Side-chain replacements in an antibody Fv modelled against ribosomal protein uL29

The target is the bacterial large ribosomal subunit protein uL29.

Target sequence: MEFKELSKKSAADLNTHLLDLRKEQFNLRMQRGAGQQTQTHQFKRVRREIAQIKTLLVSATAVDKK

Starting Fv, with heavy (HC) and light (LC) chains each numbered sequentially: VH: QVQLVQSGAEVKKPGSSVKVSCKASGGSIKNLSISWVRQAPGQGLEWMGWIIARTGVINYAQKFQGRVIITADESSNTAYMELNSLKSEDTAVYYCAKTYFKFDEELLTLWEGRLSIWGQGTMVTVSS VL: DIVLTQTPLSLPVSLGDQASISCRSSQSVVGGNGISVVHWYLQKPGQSPKLLIYKVSNRFSGVPDRFSGSGSGTDFTLKISRVEAEDLGVYFCSQLSPNYSITFGAGTKLELK

All structures and outcomes described here come from computation, and none reflects a measured affinity.

Trial 1. HC p.Ser33His lowers computed binding relative to the starting design. In CDR-H1, HC Ser33 hydrogen bonds to the backbone of target Ala60. Histidine gives up that bond and lies against target Val58, and the pose shifts. HC Ile52 moves from target Ser59 and Ala60 to Leu57, and HC Phe101 also leaves Ala60. New links, from HC Thr55 to the target Leu56 backbone and a salt bridge from HC Lys98 to target Asp64, do not make up the difference. The ring probably needs more room than this site offers, and the starting design is kept.

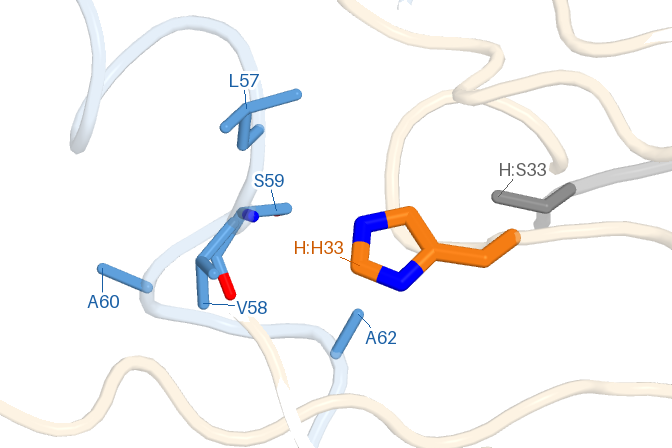
HC p.Ser33His near target Leu57, Val58, Ser59, Ala60 and Ala62, with the old side chain in gray, the new one in orange and target residues in blue. Here and below, any dashes link polar atoms that lie close in one sampled model; some don't hold up in repeat predictions, and the text doesn't count them.

Trial 2. With HC p.Ser33Leu, the Fv is less likely to bind, by the model. Leucine rests on target Ala60 but has no hydroxyl to bond with its backbone. HC Leu110 loses contact with Ala60, and HC Ile52 trades target Ser59 for Leu57. HC Thr55 gains a bond to the target Leu56 backbone and HC Leu108 reaches target Arg22, but these do not compensate. As with histidine, a bulkier residue seems to disturb the packing around target Ala60, and serine stays.

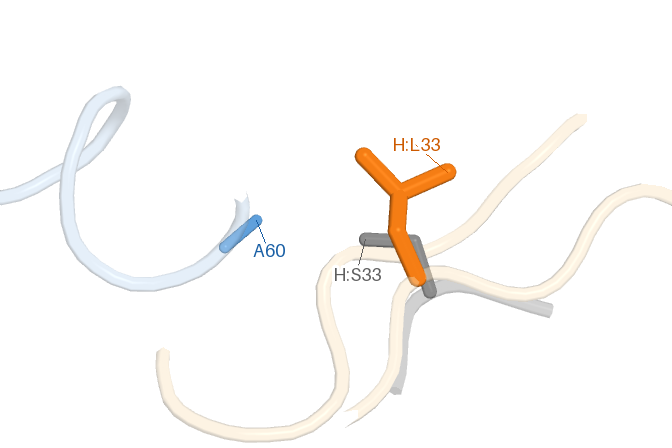
HC p.Ser33Leu beside target Ala60.

Trial 3. Computed binding goes down with LC p.Tyr100Val. This CDR-L3 tyrosine lies against target Ala11 and Asn15, both helical, and hydrogen bonds to Asn15. With valine, the model cannot place the Fv reliably, so the new contacts are unknown. A short, branched side chain plausibly lacks the reach and surface of the aromatic ring, and it cannot form the hydrogen bond. Tyrosine is retained.

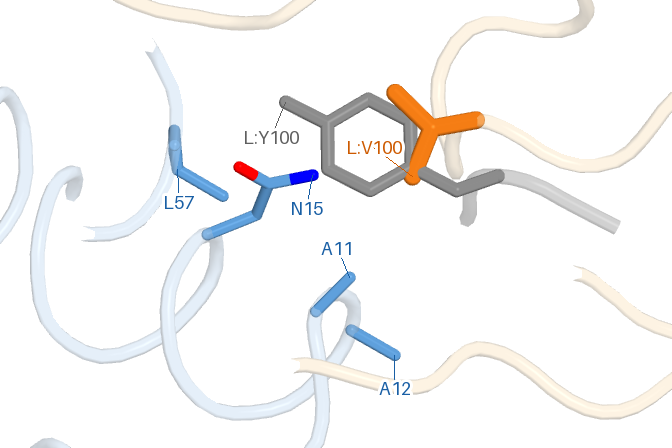
LC p.Tyr100Val with target Ala11, Ala12, Asn15 and Leu57.

Trial 4. HC p.Phe101Gln leaves computed binding about the same. The CDR-H3 phenylalanine packs against target Ala60, whereas glutamine only grazes target Ser59. The pose shifts, and HC Ser33 and Ile52 lose their hold on Ala60. In exchange, HC Ile52 meets target Leu57, and HC Arg54 swaps its packing on target Ser59 for hydrogen bonds to the backbone of target Thr55 and Val58. The gains may offset the losses, and the replacement is not carried forward.

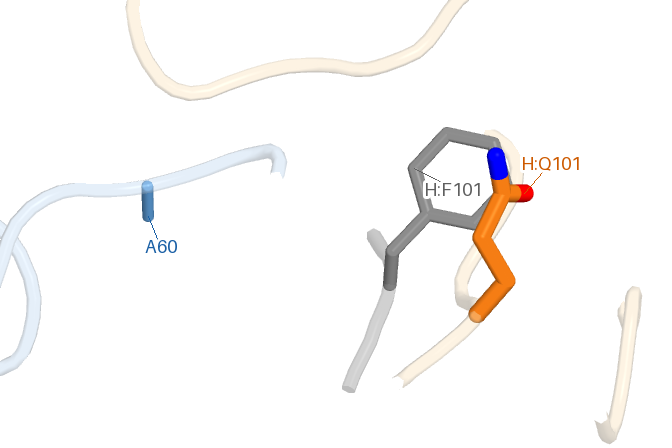
HC p.Phe101Gln beside target Ala60.

Trial 5. After HC p.Ser28Ala, computed binding is essentially unchanged. Neither residue at this CDR-H1 position makes a lasting contact with the target, so removing the hydroxyl appears to cost the interface nothing. The starting design remains the best design so far.

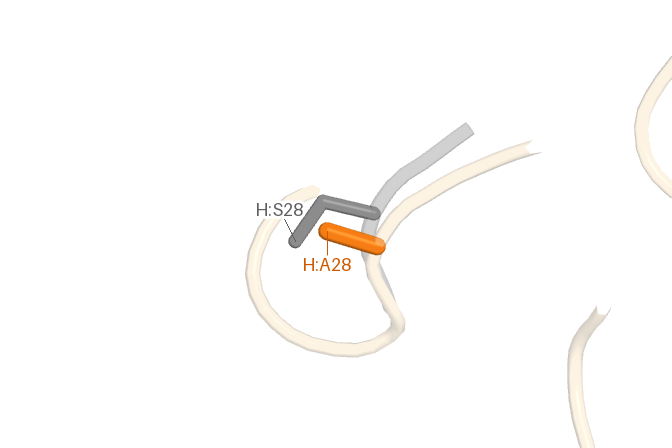
HC p.Ser28Ala, with no target residue near enough to be drawn.

Trial 6. HC p.Leu110Trp makes the Fv far less likely to bind, by the model. HC Leu110, in CDR-H3, sits against target Leu57 and Ala60, a nonpolar patch well matched to an aliphatic side chain. The tryptophan variant yields no dependable arrangement of the complex. Its large, rigid indole is also hydrophobic, so the likely problem is size or shape. Leucine is kept.

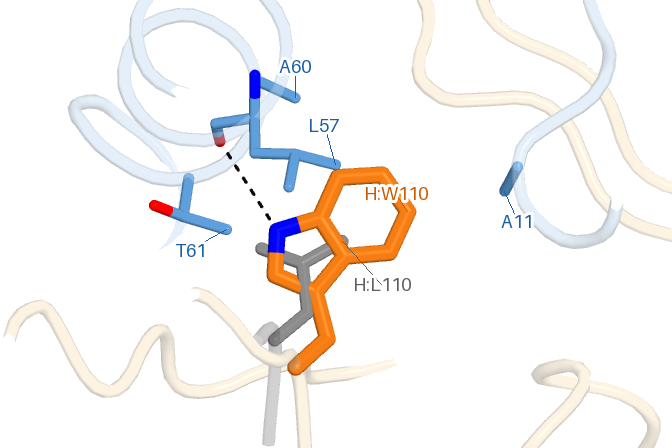
HC p.Leu110Trp with target Ala11, Leu57, Ala60 and Thr61.

Trial 7. When HC p.Asn31Ser and LC p.Tyr100Gly are made together, computed binding goes down sharply. HC Asn31, in CDR-H1, only brushes target Ala62 and Val63, while LC Tyr100 provides packing at target Ala11 and Asn15 and a hydrogen bond to the latter. The model finds no trustworthy pose for the pair. Glycine removes the whole side chain and may loosen the loop, which makes it the more plausible cause, but the effects cannot be separated here. Neither replacement is kept.

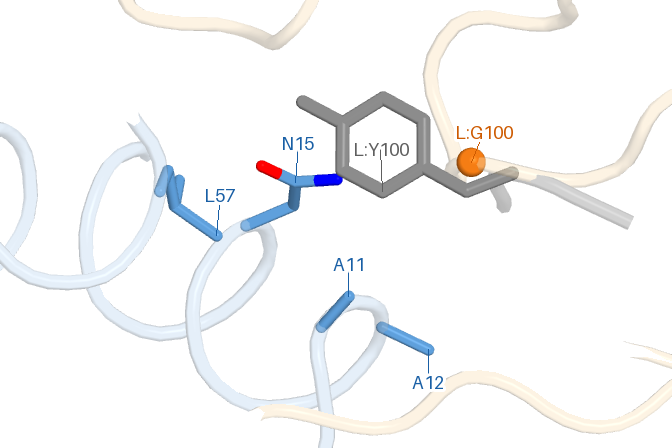
LC p.Tyr100Gly with target Ala11, Ala12, Asn15 and Leu57.

Trial 8. The design carrying LC p.Tyr100Leu is less likely to bind, by the model. Leucine still packs against target Asn15, but the hydrogen bond and the contact with target Ala11 are gone. Elsewhere, HC Leu108 picks up target Arg22. Unlike valine, leucine supports a defined pose, perhaps through its longer reach, yet it appears to do only part of the work of tyrosine, which stays.

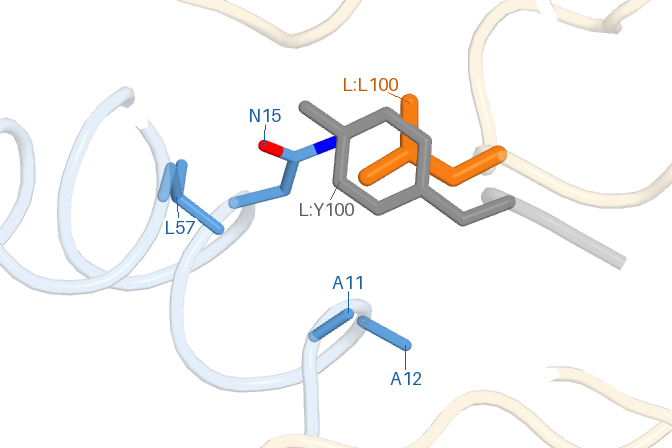
LC p.Tyr100Leu with target Ala11, Ala12, Asn15 and Leu57.

Trial 9. Computed binding goes up with HC p.Ser33Thr. Serine bonds to the backbone of target Ala60, whereas threonine makes only marginal contact with that residue in this model, and HC Arg54 no longer packs against target Ser59. These contacts do not explain the gain. Threonine keeps a hydroxyl and adds just a methyl group, so it may suit a site that seems too tight for histidine or leucine. This variant becomes the best design so far.

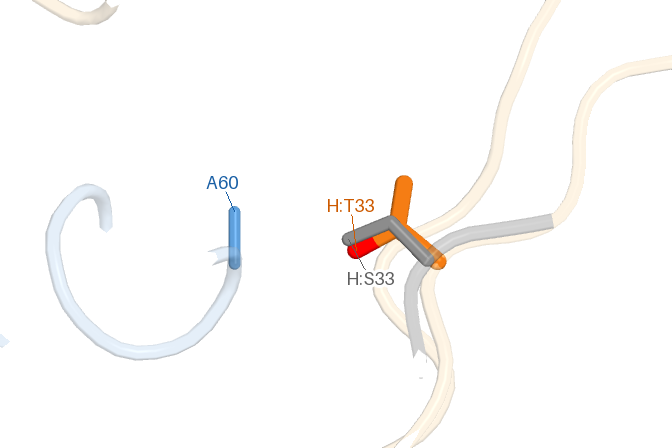
HC p.Ser33Thr beside target Ala60.

Trial 10. Adding LC p.Asn99Asp to the HC Thr33 design has no appreciable effect on computed binding. Asparagine and aspartate alike only skim target Ala12 from CDR-L3. The two are similar in shape, and the added negative charge finds no partner on the target, which may explain the indifference. The replacement is set aside.

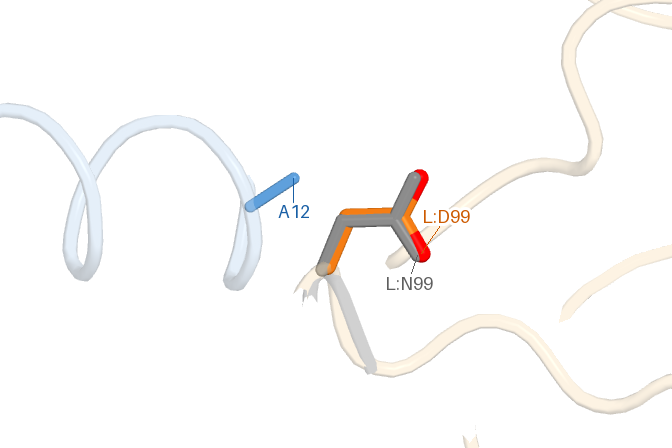
LC p.Asn99Asp beside target Ala12.

Trial 11. With LC p.Tyr100Ser, computed binding goes down by a large margin. In the best design so far, tyrosine packs against target Ala11 and Asn15, although the hydrogen bond to Asn15 is no longer seen. With serine, the placement of the Fv becomes uncertain. A hydroxyl on a short side chain is evidently no substitute. Together with the valine and leucine results, this suggests that the ring's reach and packing surface matter most, and tyrosine is retained.

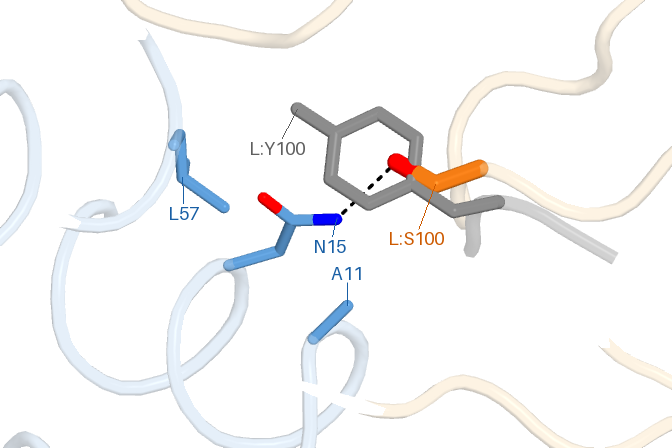
LC p.Tyr100Ser with target Ala11, Asn15 and Leu57.

Trial 12. The combination of HC p.Phe103Ser and HC p.Leu110Ala is much less likely to bind, by the model. Both positions lie in CDR-H3, where Phe103 covers target Lys54, Leu57 and Val58, and Leu110 covers target Leu57 and Ala60. No credible pose emerges once both are shortened. The pair probably removes much of the hydrophobic cover on this helix, although the share due to each replacement is unknown. Both are discarded.

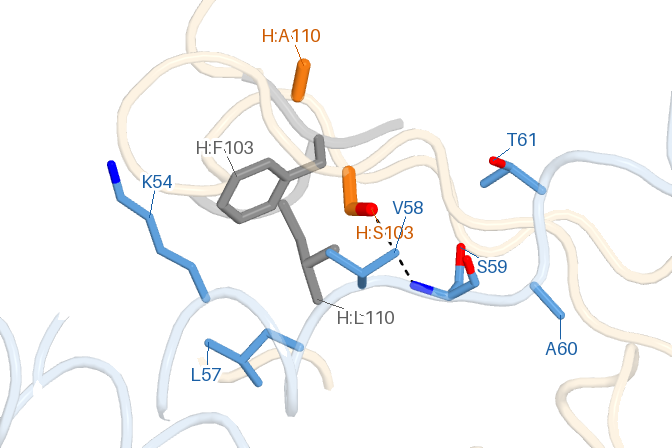
HC p.Phe103Ser and HC p.Leu110Ala with target Lys54, Leu57, Val58, Ser59, Ala60 and Thr61.

Trial 13. Together, HC p.Ile58Val and HC p.Ser116His make the Fv more likely to bind, by the model. HC position 58, in CDR-H2, forms a backbone-to-backbone hydrogen bond with target Ala11 as either isoleucine or valine. HC position 116, in CDR-H3, has no persistent target contact before or after. What changes is that HC Asn59 gains a hydrogen bond to the backbone of target Ala12. A subtle adjustment of the loops could account for this, but neither replacement can be credited alone. Both join HC Thr33 in the best design so far.

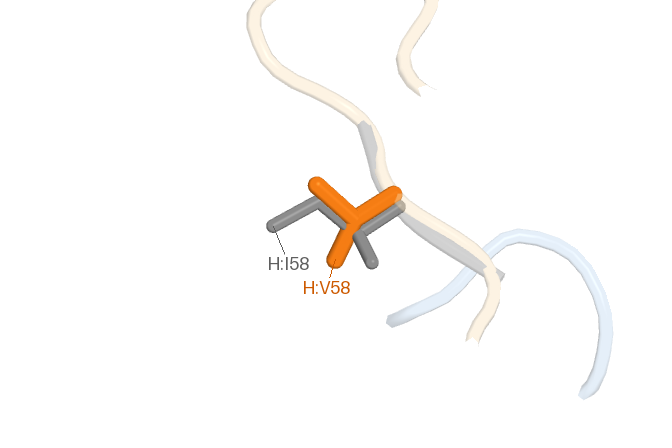
HC p.Ile58Val, with no target residue within drawing range.

Trial 14. Computed binding holds roughly steady with HC p.Lys102Asp. Lysine and aspartate at this CDR-H3 position each make only glancing contact with target Thr61. That a charge reversal matters so little suggests the side chain lies at the edge of the interface, without a charged partner on the target. Lysine stays.

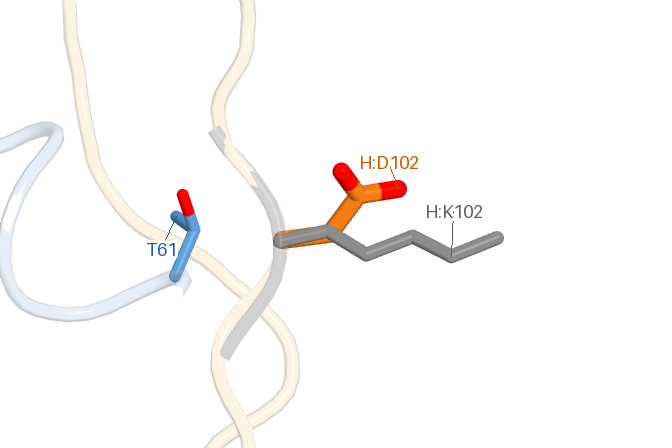
HC p.Lys102Asp beside target Thr61.

Trial 15. A design with HC p.Leu107Phe is about as likely to bind, by the model, as the best design so far. This CDR-H3 residue hydrogen bonds to target Arg22 through its own backbone, and phenylalanine preserves the bond. The ring adds no packing against the target, so the side chain probably matters less here than the path of the main chain. The replacement is not adopted.

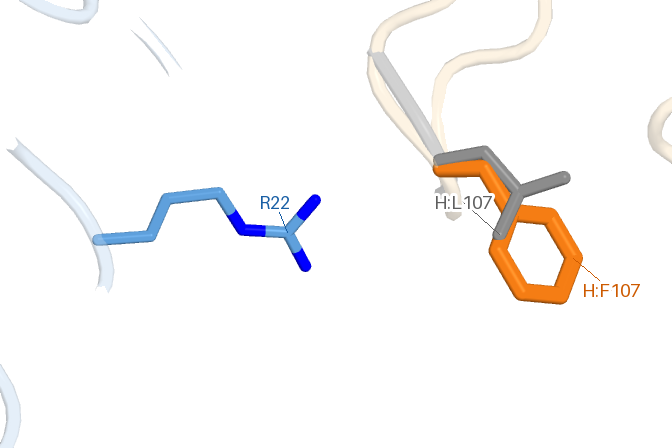
HC p.Leu107Phe beside target Arg22.

Trial 16. HC p.Thr55Asn raises computed binding. In the best design so far, this CDR-H2 threonine packs against target Leu56. Asparagine keeps that contact and adds a hydrogen bond to the Leu56 backbone. Its amide extends farther than the threonine hydroxyl and is well suited to donating to a carbonyl, a plausible source of the gain. A bond from HC Thr55 to the same backbone appears in trials 1 and 2, however, so such a bond does not seem to outweigh disruption elsewhere. The replacement is carried forward.

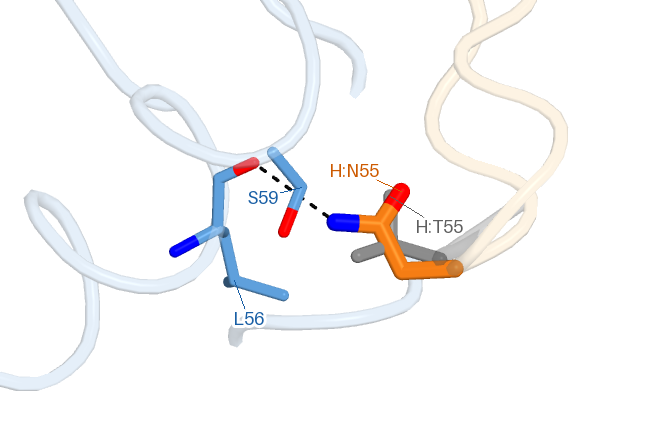
HC p.Thr55Asn with target Leu56 and Ser59.

The best design overall carries HC p.Ser33Thr, p.Thr55Asn, p.Ile58Val and p.Ser116His, with LC unchanged. By the model, it is far more likely to bind than the starting Fv, and its interface is predicted with confidence. In this complex, HC Thr33 does hydrogen bond to the backbone of target Ala60, and HC Arg54 again lies against target Ser59.

Final sequence: VH: QVQLVQSGAEVKKPGSSVKVSCKASGGSIKNLTISWVRQAPGQGLEWMGWIIARNGVVNYAQKFQGRVIITADESSNTAYMELNSLKSEDTAVYYCAKTYFKFDEELLTLWEGRLHIWGQGTMVTVSS VL: DIVLTQTPLSLPVSLGDQASISCRSSQSVVGGNGISVVHWYLQKPGQSPKLLIYKVSNRFSGVPDRFSGSGSGTDFTLKISRVEAEDLGVYFCSQLSPNYSITFGAGTKLELK

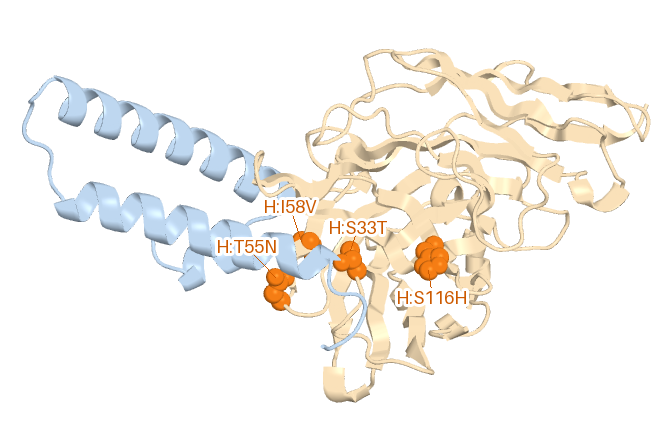
The whole final complex, with the target in pale blue, the Fv in pale orange and side chains that differ from the start as orange spheres.

The predictions favor a binder that covers two helical stretches of uL29, Ala11 to Arg22 and Lys54 to Ala60. On the first, they favor a long aromatic side chain, tyrosine, at LC 100 against target Ala11 and Asn15. HC Trp50, Val57, Asn59 and Leu108 add packing, while the HC backbone at positions 58, 106 and 107 bonds to target Ala11 or Arg22. On the second stretch, they favor hydrophobic cover from HC Phe103 and Leu110, with compact polar residues, HC Thr33 and Asn55, bonding to the target backbone at Ala60 and Leu56. HC Ile52 also packs there and HC Glu105 forms a salt bridge with target Lys54, though neither is varied. HC Val58 and His116 are supported only as a pair, and the replacements tried at HC 28, 101, 102 and 107 and LC 99 make little computed difference. The predictions argue against bulky residues at HC 33, tryptophan at HC 110, shortening HC 103 and 110 together, and exchanging LC Tyr100 for a smaller, nonaromatic side chain.